The target is a DUF4833 domain-containing protein from Chryseobacterium sp. MYb7, and the binder is a 67-residue minibinder. Every structure, contact and ranking here is computed; no laboratory measurement of binding supports any of them.

Target sequence: MVDNMKYIALFSFFLLCSCSKGVNYNFKETKFKTSQLEQKFIVKNKSESDYAFYSFYSTGIEDPVIGANFITITDQNNNKVSARAIYINSEGLNINKKDSLLMNENKKKGFDKNIFWYSENRSIKRNAVFVQSGKEKTFDREFALLKDQLKNGSSFFLLKKNEKYFIQIEVDFDSTIIKDYLTPFDLDSLKRNHINIFHGKLSTEKIPLVME

Starting design: MVPVGGNIDEHVEEVRKMSPEERKKTIAETQLVADYLEFKLEMHPDDKANRKAYDFTKEYLSRIRAL

This is the structural model for those sequences.
């Protein structure tokens, strides 16, 4: 099969030449309004691949995170605004009956995963964004950045009303970690549908953060 | 939202101001987050951010239970 060797070499060369991701991730609106809890994002897939965008819940040390979203806020002098606190949204961690049923069913088959593994599997799939080659998709994410938007009266950020701020969001799409939280059935479904799991860091442009 | 970092004294003081029912709910939510962080440490034992958050959360939980 000499022709297969030629295709392997061409395939390897094609992969090197197609290192461009061809994916743009941005805010859909030109301003981030703090009074608007649901913020709109758009993913534009200009690549030749259909992609699934799975985000993994992260706990940041240095930078504030809401869900999978790393948040950078800067003032008009481009100085970073430090977060007051680091939070985890406990509502996103609630175990439901389906998680328990799947755990028990698979345990009988010798597959012994922690209940949180099933919760994580459900969460990453619920929050997944699927974008076909050449298409785009708008989706919403919730952000509660200020004291009056958080239970317990704590502020994620302390922002001064008369100051100008800018915000940028980054998501780290790590397909290696994601695959550890997908079932064989999930992976087979993606493969049968020719959907690749996106891998890489995507950042929005920096836009004005408006305190309204 | 359950604090996993920042000024622990400020977070404990906010809980001290809560009604008994609000405090009970906060304790339950904090315990759930602590259990989740423990799971994350089992999956990713070298994740320093997760270990720091876990240590904070366990201390916070201990203090709010003692109120």
């Amino acid at each position: 099969m000499v022709d297969n060797m030629k295709y392997i070499a061409l395939f390897s060369f094609f992969l090197l030449c197609s290192c461009s991701k061809g994916v743009n991730y941005n805010f859909k609106e030109t301003k981030f309004k703090t009074s608007q809890l649901e913020q709109k994002f758009i993913v534009k897939n200009k690549s030749e691949s259909d992609y699934a965008f799975y985000s993994f819940y992260s706990t940041g040390i240095e930078d504030p995170v809401i869900g999978a979203n790393f948040i950078t806020i800067t003032d008009q002098n481009n100085n970073k605004v430090s977060a007051r606190a680091i939070y985890i949204n406990s509502e996103g961690l609630n175990i439901n009956k389906k998680d328990s049923l799947l755990m028990n069913e698979n345990k009988k088959k010798g597959f012994d995963k922690n209940i949180f593994w099933y919760s994580e599997n459900r969460s990453i799939k619920r929050n997944a964004v699927f974008v076909q080659s050449g298409k785009e998709k708008t989706f919403d994410r919730e952000f509660a950045l200020l004291k009056d938007q958080l239970k317990n009266g704590s502020s994620f950020f302390l922002l001064k009303k008369n100051e100008k701020y800018f915000i940028q969001i980054e998501v780290d799409f790590d397909s290696t970690i994601i695959k550890d939280y997908l079932t064989p059935f999930d992976l087979d479904s993606l493969k049968r549908n020719h959907i690749n799991i996106f891998h890489g860091k995507l950042s929005t442009e920096k836009i004005p953060l408006v305190m309204e | 939202m359950v604090p996993v970092g920042g000024n622990i004294d400020e977070h404990v003081e906010e809980v001290r101001k809560m009604s008994p029912e609000e405090r009970k709910k906060t304790i339950a939510e904090t315990q759930l987050v602590a259990d989740y962080l423990e799971f994350k440490l089992e999956m990713h034992p070298d994740d320093k951010a997760n270990r720091k958050a876990y240590d904070f959360t366990k201390e916070y939980l201990s203090r709010i239970r003692a109120l």

The starting design lays a short strand, Val2 to Gly5, along the target strand Arg84 to Ile88, with backbone H-bonds from Val2 to Ile88 and from Val4 and Gly5 to Ile86. Helix 1 runs nearby, with Glu10 in a salt bridge to target Arg84 and His11 against target Tyr87. Helix 2 supplies most of the side-chain contact: Leu32, Tyr36 and Phe39 cover a greasy patch around target Leu93, Phe116 and Trp117. Helix 3 touches the loop at Gly60 and Ile61. In each trial, one or more changes are made to the best design so far, called the reference.

## Trial 1: E10P/A49F/A53N

Problem: Glu10 is on helix 1, in a salt bridge with target Arg84. Ala49 and Ala53 are on helix 3, Ala49 against target Gly60 and Ala53 just reaching Thr59. What happens when they become proline, phenylalanine and asparagine together?

Solution: The variant ranks level with the reference, which stays as it is. Pro10 has no charge, so the salt bridge to Arg84 is gone. Phe49 gains contact with target Asp63 and Val65, while Asn53 only grazes Ile86. Lys40 also loses its contacts with target Phe56 and Tyr57. Gains and losses may roughly cancel, but the three changes cannot be separated.

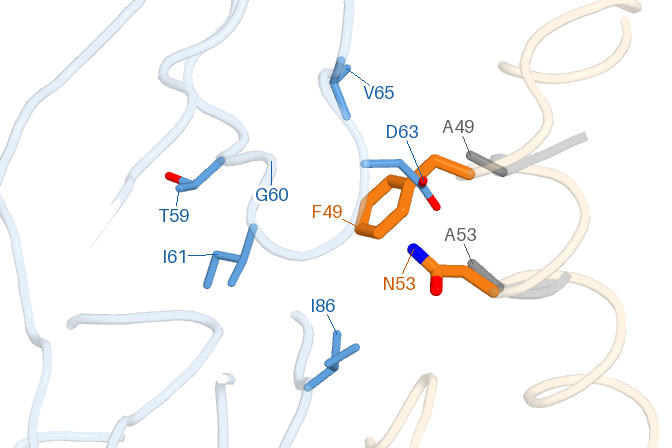
Close-up of A49F and A53N near target Thr59, Gly60, Ile61, Asp63, Val65 and Ile86, with the old side chains in gray, the new ones in orange and the target's residues in blue. Only one of the repeated predictions is pictured each time, with dashes for its possible hydrogen bonds; the description keeps to bonds found in a majority of the models.

## Trial 2: E29F/D35E/H44R

Problem: Glu29 and Asp35 are on helix 2, against target Ser90 and Phe116. His44, in the loop after that helix, H-bonds to target Tyr181. Do a large aromatic, a longer acid and a longer base serve better?

Solution: This set ranks lower, and the reference stands. Phe29 finds no steady contact, Glu35 still lies against Phe116, and Arg44 gives up the H-bond to Tyr181 for contact with Ile177. Lys52 gains a salt bridge with target Asp63, but Lys40 loses its hold on Phe56 and Tyr57. One likely factor is that a greasy Phe29 suits polar Ser90 poorly, though no single change can be blamed.

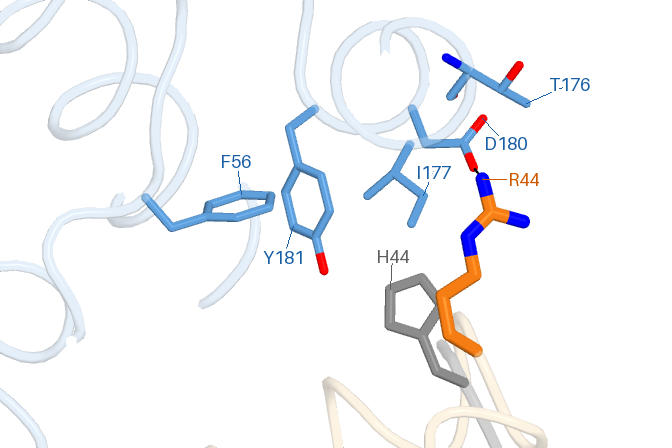
Close-up of H44R with target Phe56, Thr176, Ile177, Asp180 and Tyr181.

## Trial 3: E29Q

Problem: Glu29 on helix 2 touches target Ser90. Glutamine has nearly the same size but no charge. Does the charge matter?

Solution: Predicted affinity is essentially unchanged, so the reference is kept. Gln29 rests on Ser90 just as Glu29 did. Since the contact survives without the charge, the charge itself probably contributes little here.

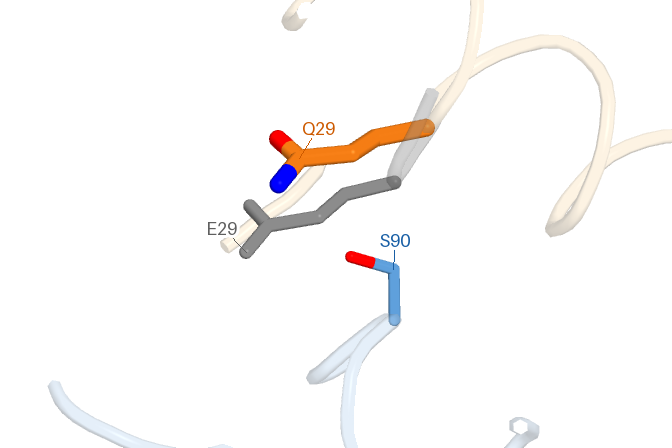
Close-up of E29Q beside target Ser90.

## Trial 4: K48Q

Problem: Lys48 is at the start of helix 3 and has no steady contact with the target. What does replacing it with neutral glutamine do?

Solution: The two designs rank about equal, and the reference carries on. Gln48 has no steady contact either. A position that touches nothing before or after the change would be expected to have little direct effect on the interface.

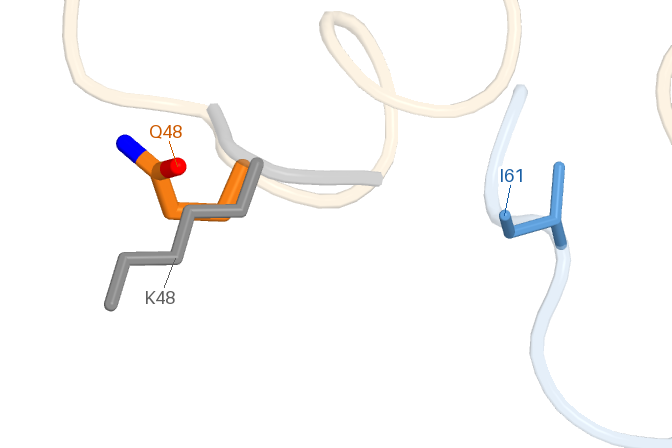
Close-up of K48Q, with target Ile61 drawn.

## Trial 5: L32E

Problem: Leu32 is on helix 2, against target Leu93 and Phe116. What if this greasy side chain becomes a charged glutamate?

Solution: The change brings a large predicted loss, and the reference stays. Leu32 fills a spot between two hydrophobic target residues. With Glu32 the model no longer settles on a trustworthy placement of the binder, so there are no new contacts to read. The likely reason is that a negative charge is costly to bury against leucine and phenylalanine.

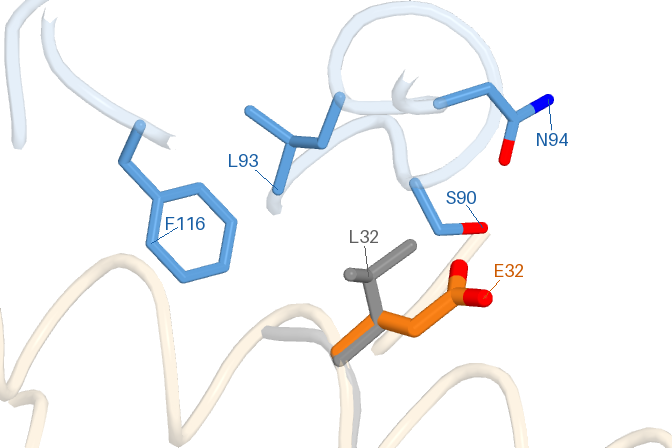
Close-up of L32E, the variant laid onto the earlier design's pose, with target Ser90, Leu93, Asn94 and Phe116.

## Trial 6: E14R/Y36F/E42R

Problem: Tyr36, on helix 2, lies on target Leu93 and Phe116 and H-bonds to Glu120. Glu14 on helix 1 and Glu42 on helix 2 have no steady contact. What follows from removing the tyrosine's hydroxyl and turning two acids into arginines?

Solution: The triple variant ranks lower, and none of it is carried forward. Phe36 keeps Leu93 and Phe116 but cannot H-bond to Glu120. Arg14 still touches nothing, and Arg42 only brushes Asn114. The whole binder also shifts: Met43 reaches Phe56, while His44 loses its H-bond to Tyr181. The lost H-bonds may contribute, but the shift and the two charge reversals leave the cause open.

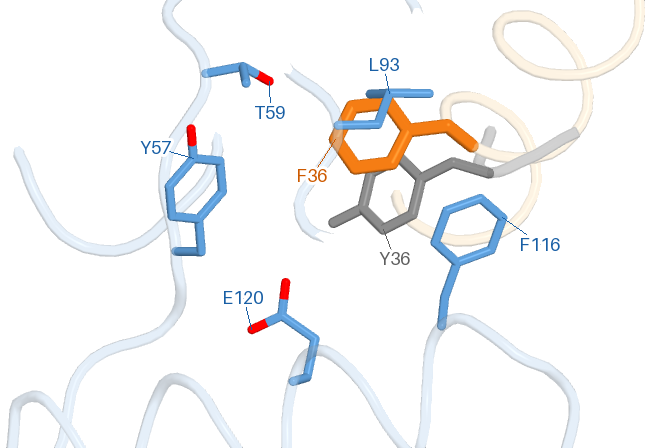
Close-up of Y36F with target Tyr57, Thr59, Leu93, Phe116 and Glu120.

## Trial 7: H11F

Problem: His11 on helix 1 rests against target Tyr87. Would the fully hydrophobic ring of phenylalanine do better?

Solution: Yes, the variant ranks higher, and H11F is carried forward in the new reference. Phe11 still covers Tyr87 and now also reaches Ala85. Elsewhere, Tyr36 gains contact with Glu120, while Lys40 loses its H-bond to the backbone of Tyr57. Because this change was made alone, the predicted gain belongs to it, probably because a greasy ring suits an aromatic and an alanine better than polar histidine does.

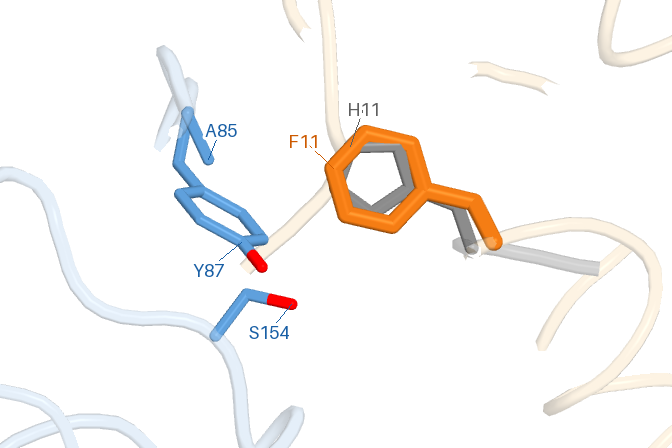
Close-up of H11F with target Ala85, Tyr87 and Ser154.

## Trial 8: P3E/V4I/Y60K

Problem: Pro3 and Val4 are on the binder's edge strand. Pro3 lies on target Tyr87; Val4 touches Ile86, Tyr87 and Ile88 and makes a backbone H-bond to Ile86. Tyr60 on helix 3 touches nothing steadily. Can all three change at once?

Solution: Predicted affinity is lower, and the reference is unchanged. Glu3 barely meets Tyr87, Ile4 keeps only Ile88, and Lys60 makes no steady contact. The backbone H-bonds of Val2, residue 4 and Gly5 all disappear, as does Met1's contact with Asn89. The loss fits a loosened strand pairing, but which change loosened it cannot be told.

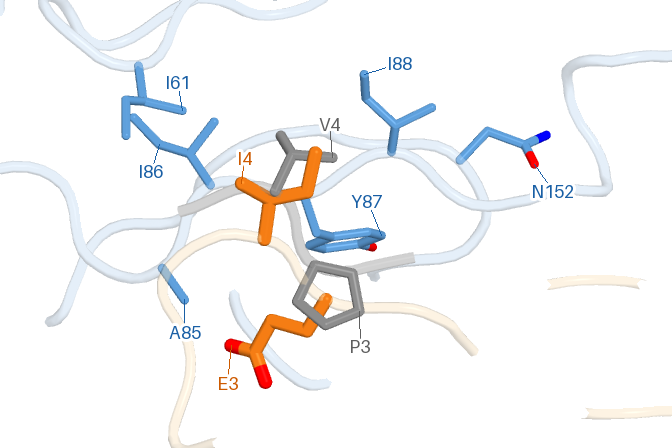
Close-up of P3E and V4I with target Ile61, Ala85, Ile86, Tyr87, Ile88 and Asn152.

## Trial 9: F11Y

Problem: Phe11, now in the reference, lies on target Ala85 and Tyr87. Tyrosine keeps the ring and adds a hydroxyl. Is that an improvement?

Solution: It is not; the variant ranks lower, and Phe11 stays. Tyr11 only skims Ala85, Ile86 and Tyr87, where Phe11 sat firmly. The added polar group probably fits poorly in this greasy contact, which agrees with phenylalanine also outranking histidine here.

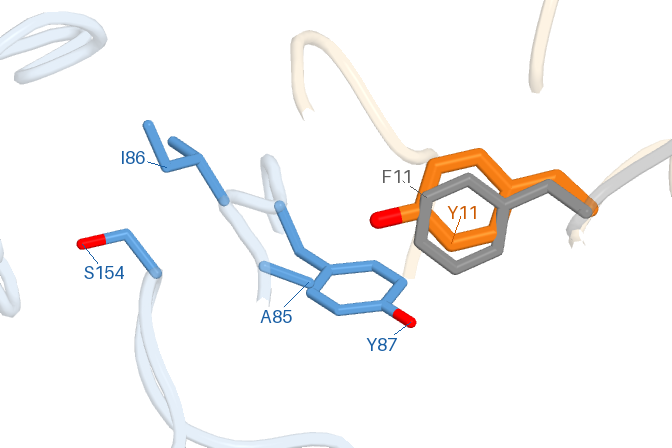
Close-up of F11Y with target Ala85, Ile86, Tyr87 and Ser154.

## Trial 10: Y36F/D47N/A53L

Problem: In the reference, Tyr36 touches target Ile88, Leu93, Phe116 and Glu120 and H-bonds to Glu120. Asp47, in the loop before helix 3, and Ala53, on that helix, have no steady contact. What does this combination do?

Solution: The combination ranks higher, and all three changes are carried forward. Phe36 gives up the H-bond and Ile88 but holds Leu93, Phe116 and Glu120. Asn47 still touches nothing, Leu53 lightly meets Val65 and Ile86, and Met1 gains contact with Lys151. Leu53's extra greasy surface may help, but the credit cannot be divided. Y36F also appeared in a set that ranked lower, so its own effect remains unknown.

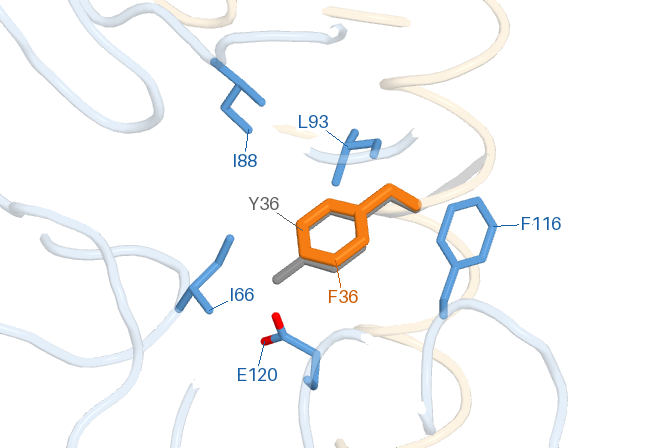
Close-up of Y36F with target Ile66, Ile88, Leu93, Phe116 and Glu120.

## Trial 11: V33L

Problem: Val33 on helix 2 fits against target Ile88 and Ser90. Does the larger leucine fill the space better?

Solution: The result is a predicted loss, and Val33 remains. Leu33 keeps Ile88 and swaps Ser90 for Leu93. Around it, Glu29 loses Ser90, Leu37 loses Ile88 and Met1 loses Lys151. The extra bulk probably disturbs neighbors that were already well placed.

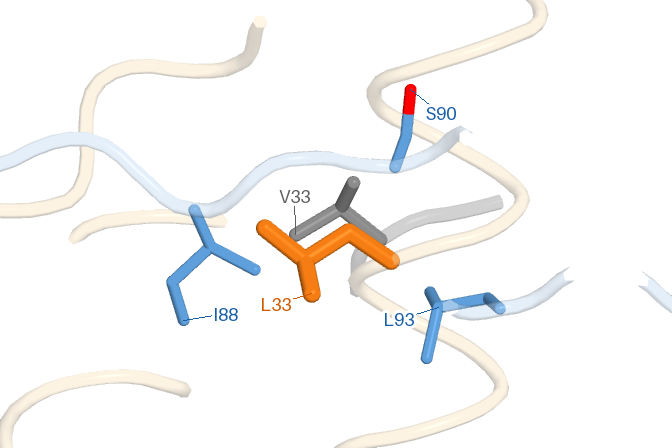
Close-up of V33L with target Ile88, Ser90 and Leu93.

## Trial 12: G5W/G6F/L37I

Problem: Gly5 ends the binder strand with a backbone H-bond to target Ile86, and Gly6 follows it, grazing Arg84 and Ala85. Leu37 on helix 2 touches Ile88. Can two large aromatics and a reshaped aliphatic side chain add contact?

Solution: The variant ranks far lower, and the reference holds. Phe6 does gain Ile86, and Ile37 moves to Tyr87, but Trp5 only grazes Arg84 and Ala85 and its backbone H-bond is gone. The binder shifts, and Met1 loses Tyr87, Asn89 and Lys151. Bulk where glycine sat close to the target strand is a plausible cause, though the three changes were not tested apart.

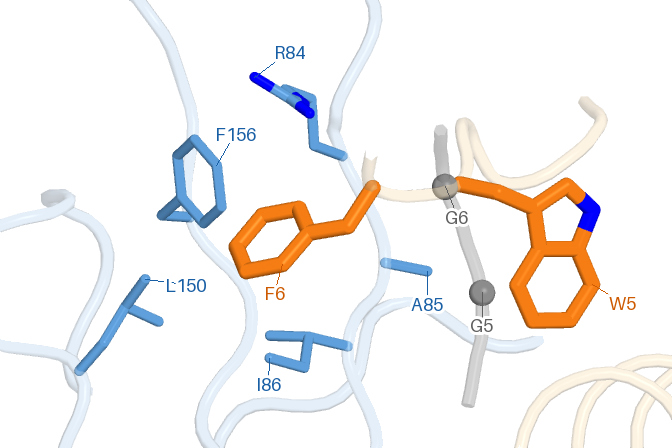
Close-up of G5W and G6F with target Arg84, Ala85, Ile86, Leu150 and Phe156.

## Trial 13: F36V

Problem: Phe36 covers target Leu93, Phe116 and Glu120 from helix 2. Is a smaller hydrophobic side chain enough?

Solution: Far from it: predicted affinity is much lower, and Phe36 stays. Val36 still meets Leu93 and Phe116 but no longer Glu120. Leu32 loses Phe116 and His44 loses its H-bond to Tyr181, while Phe11 gains Ala85. This single change suggests that being greasy is not sufficient here; the size of the aromatic ring probably matters too.

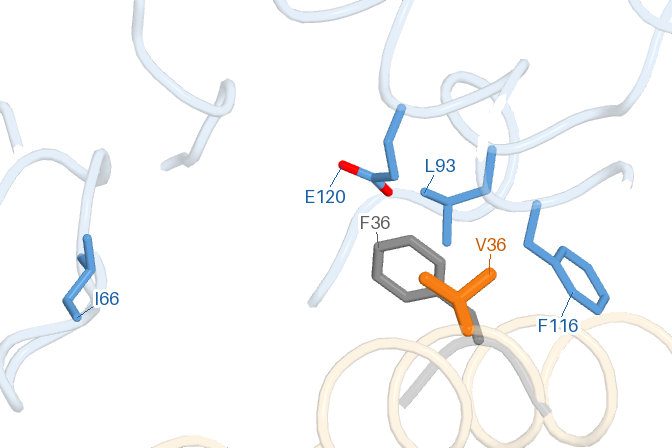
Close-up of F36V with target Ile66, Leu93, Phe116 and Glu120.

## Trial 14: V4L

Problem: Val4 on the binder strand touches target Ile86, Tyr87 and Ile88 and makes a backbone H-bond to Ile86. Is leucine an equal substitute?

Solution: The variant ranks lower, so valine is kept. Leu4 retains every one of those contacts, including the backbone H-bond. The only listed loss is Leu37's contact with Ile88, so the contacts explain little. Leucine's greater size may crowd the strand.

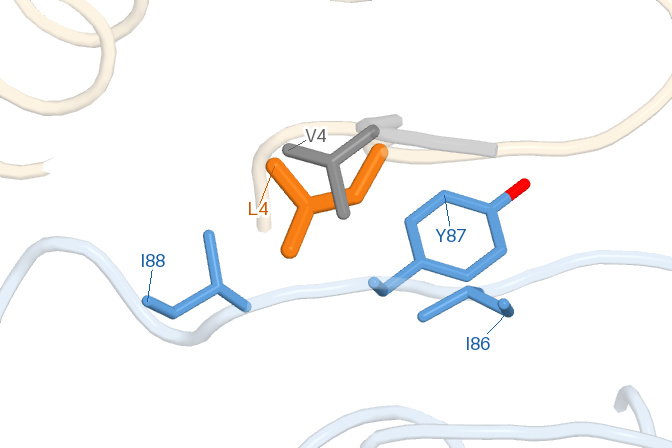
Close-up of V4L with target Ile86, Tyr87 and Ile88.

## Trial 15: V4I/D35N/F36M

Problem: Here Val4 on the strand becomes isoleucine, while on helix 2 Asp35, against target Phe116, becomes asparagine and Phe36 becomes methionine. Does the interface tolerate it?

Solution: A large predicted loss follows, and nothing is carried forward. Ile4 keeps its backbone H-bond and Ile86 and Ile88 but drops Tyr87. Asn35 stays on Phe116, and Met36 loses Glu120. Leu37 also loses Ile88, while Phe11 gains Ala85. Losing the aromatic ring at position 36 is a likely contributor, in line with F36V, but this set does not prove it.

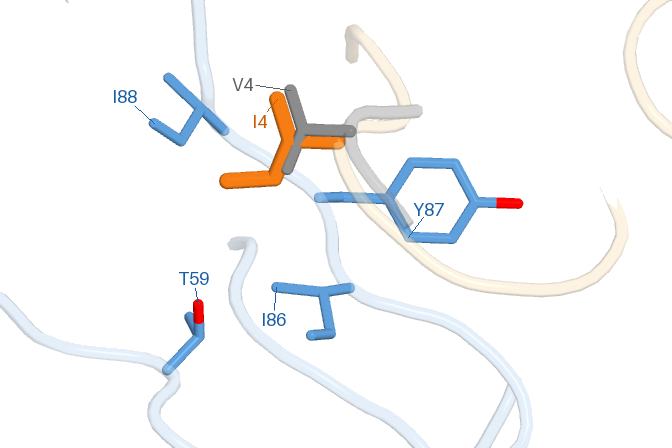
Close-up of V4I with target Thr59, Ile86, Tyr87 and Ile88.

## Trial 16: V4I/L37K/K40R

Problem: Val4 becomes isoleucine again, now alongside two helix 2 changes. Leu37 touches target Ile88, and Lys40 has a salt bridge with Glu120 and an H-bond to Tyr181. What do lysine at 37 and arginine at 40 bring?

Solution: They bring no benefit; the set ranks far lower, and the reference stands. Ile4 keeps all of valine's contacts. Lys37 barely meets Ile88, and Arg40 holds the salt bridge and gains Val65 but loses the H-bond to Tyr181. Phe36 gains Ile88, and Glu29 loses Ser90. A charged lysine replacing leucine beside isoleucine is a plausible weak point, though it was not tested alone.

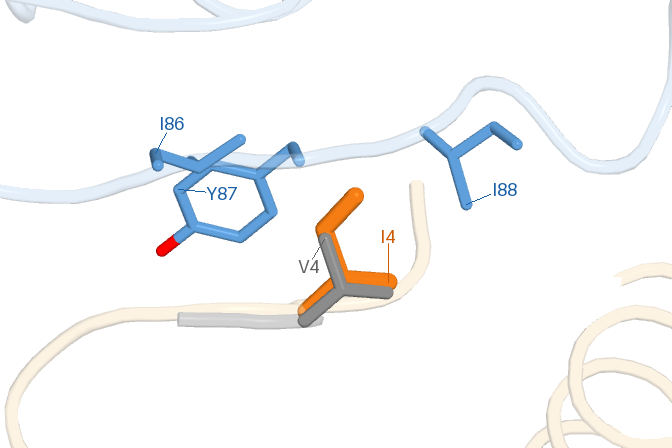
Close-up of V4I with target Ile86, Tyr87 and Ile88.

## The final design

The best design is the one reached with H11F and then Y36F/D47N/A53L. It ranks far higher than the starting design.

Final design: MVPVGGNIDEFVEEVRKMSPEERKKTIAETQLVADFLEFKLEMHPDNKANRKLYDFTKEYLSRIRAL

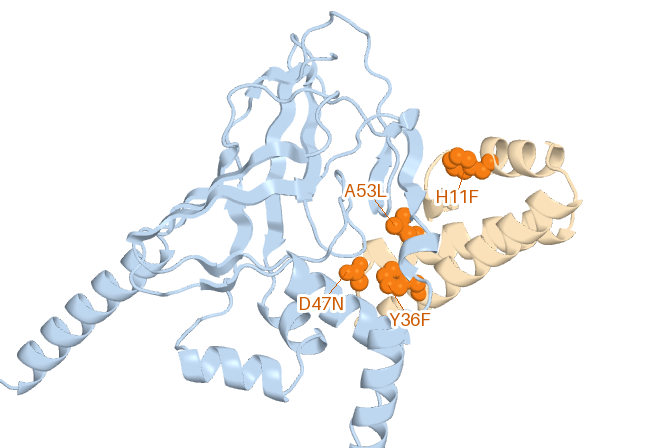
The whole final complex, with the target in pale blue, the binder in pale orange and the side chains that differ from the start as orange spheres.

## What this target wants from a binder

The predictions favor a binder strand paired through its backbone with target Arg84 to Ile88. Valine at position 4 suits it: leucine ranks lower alone, and isoleucine appears only in sets that rank lower. Glycines at 5 and 6 are the cautious choice, since their one replacement, made jointly, fares badly.

Beside that strand, position 11 favors phenylalanine over histidine or tyrosine against Tyr87. On helix 2, position 32 wants a greasy side chain, not a negative charge, for Leu93 and Phe116. Position 33 prefers valine to leucine. Position 36 needs a large aromatic; valine is much too small, while the choice between tyrosine and phenylalanine is unsettled. Keeping Leu37 greasy is sensible but less certain.

At the rim, Lys40 pairs with Glu120 and Lys52 with Asp63 in the final model, so positive charges look suitable there, though neither lysine was tested alone. Positions 29 and 48 accept glutamine without a predicted change. Above all, avoid burying charge in the greasy patch or adding bulk where the fit is already close.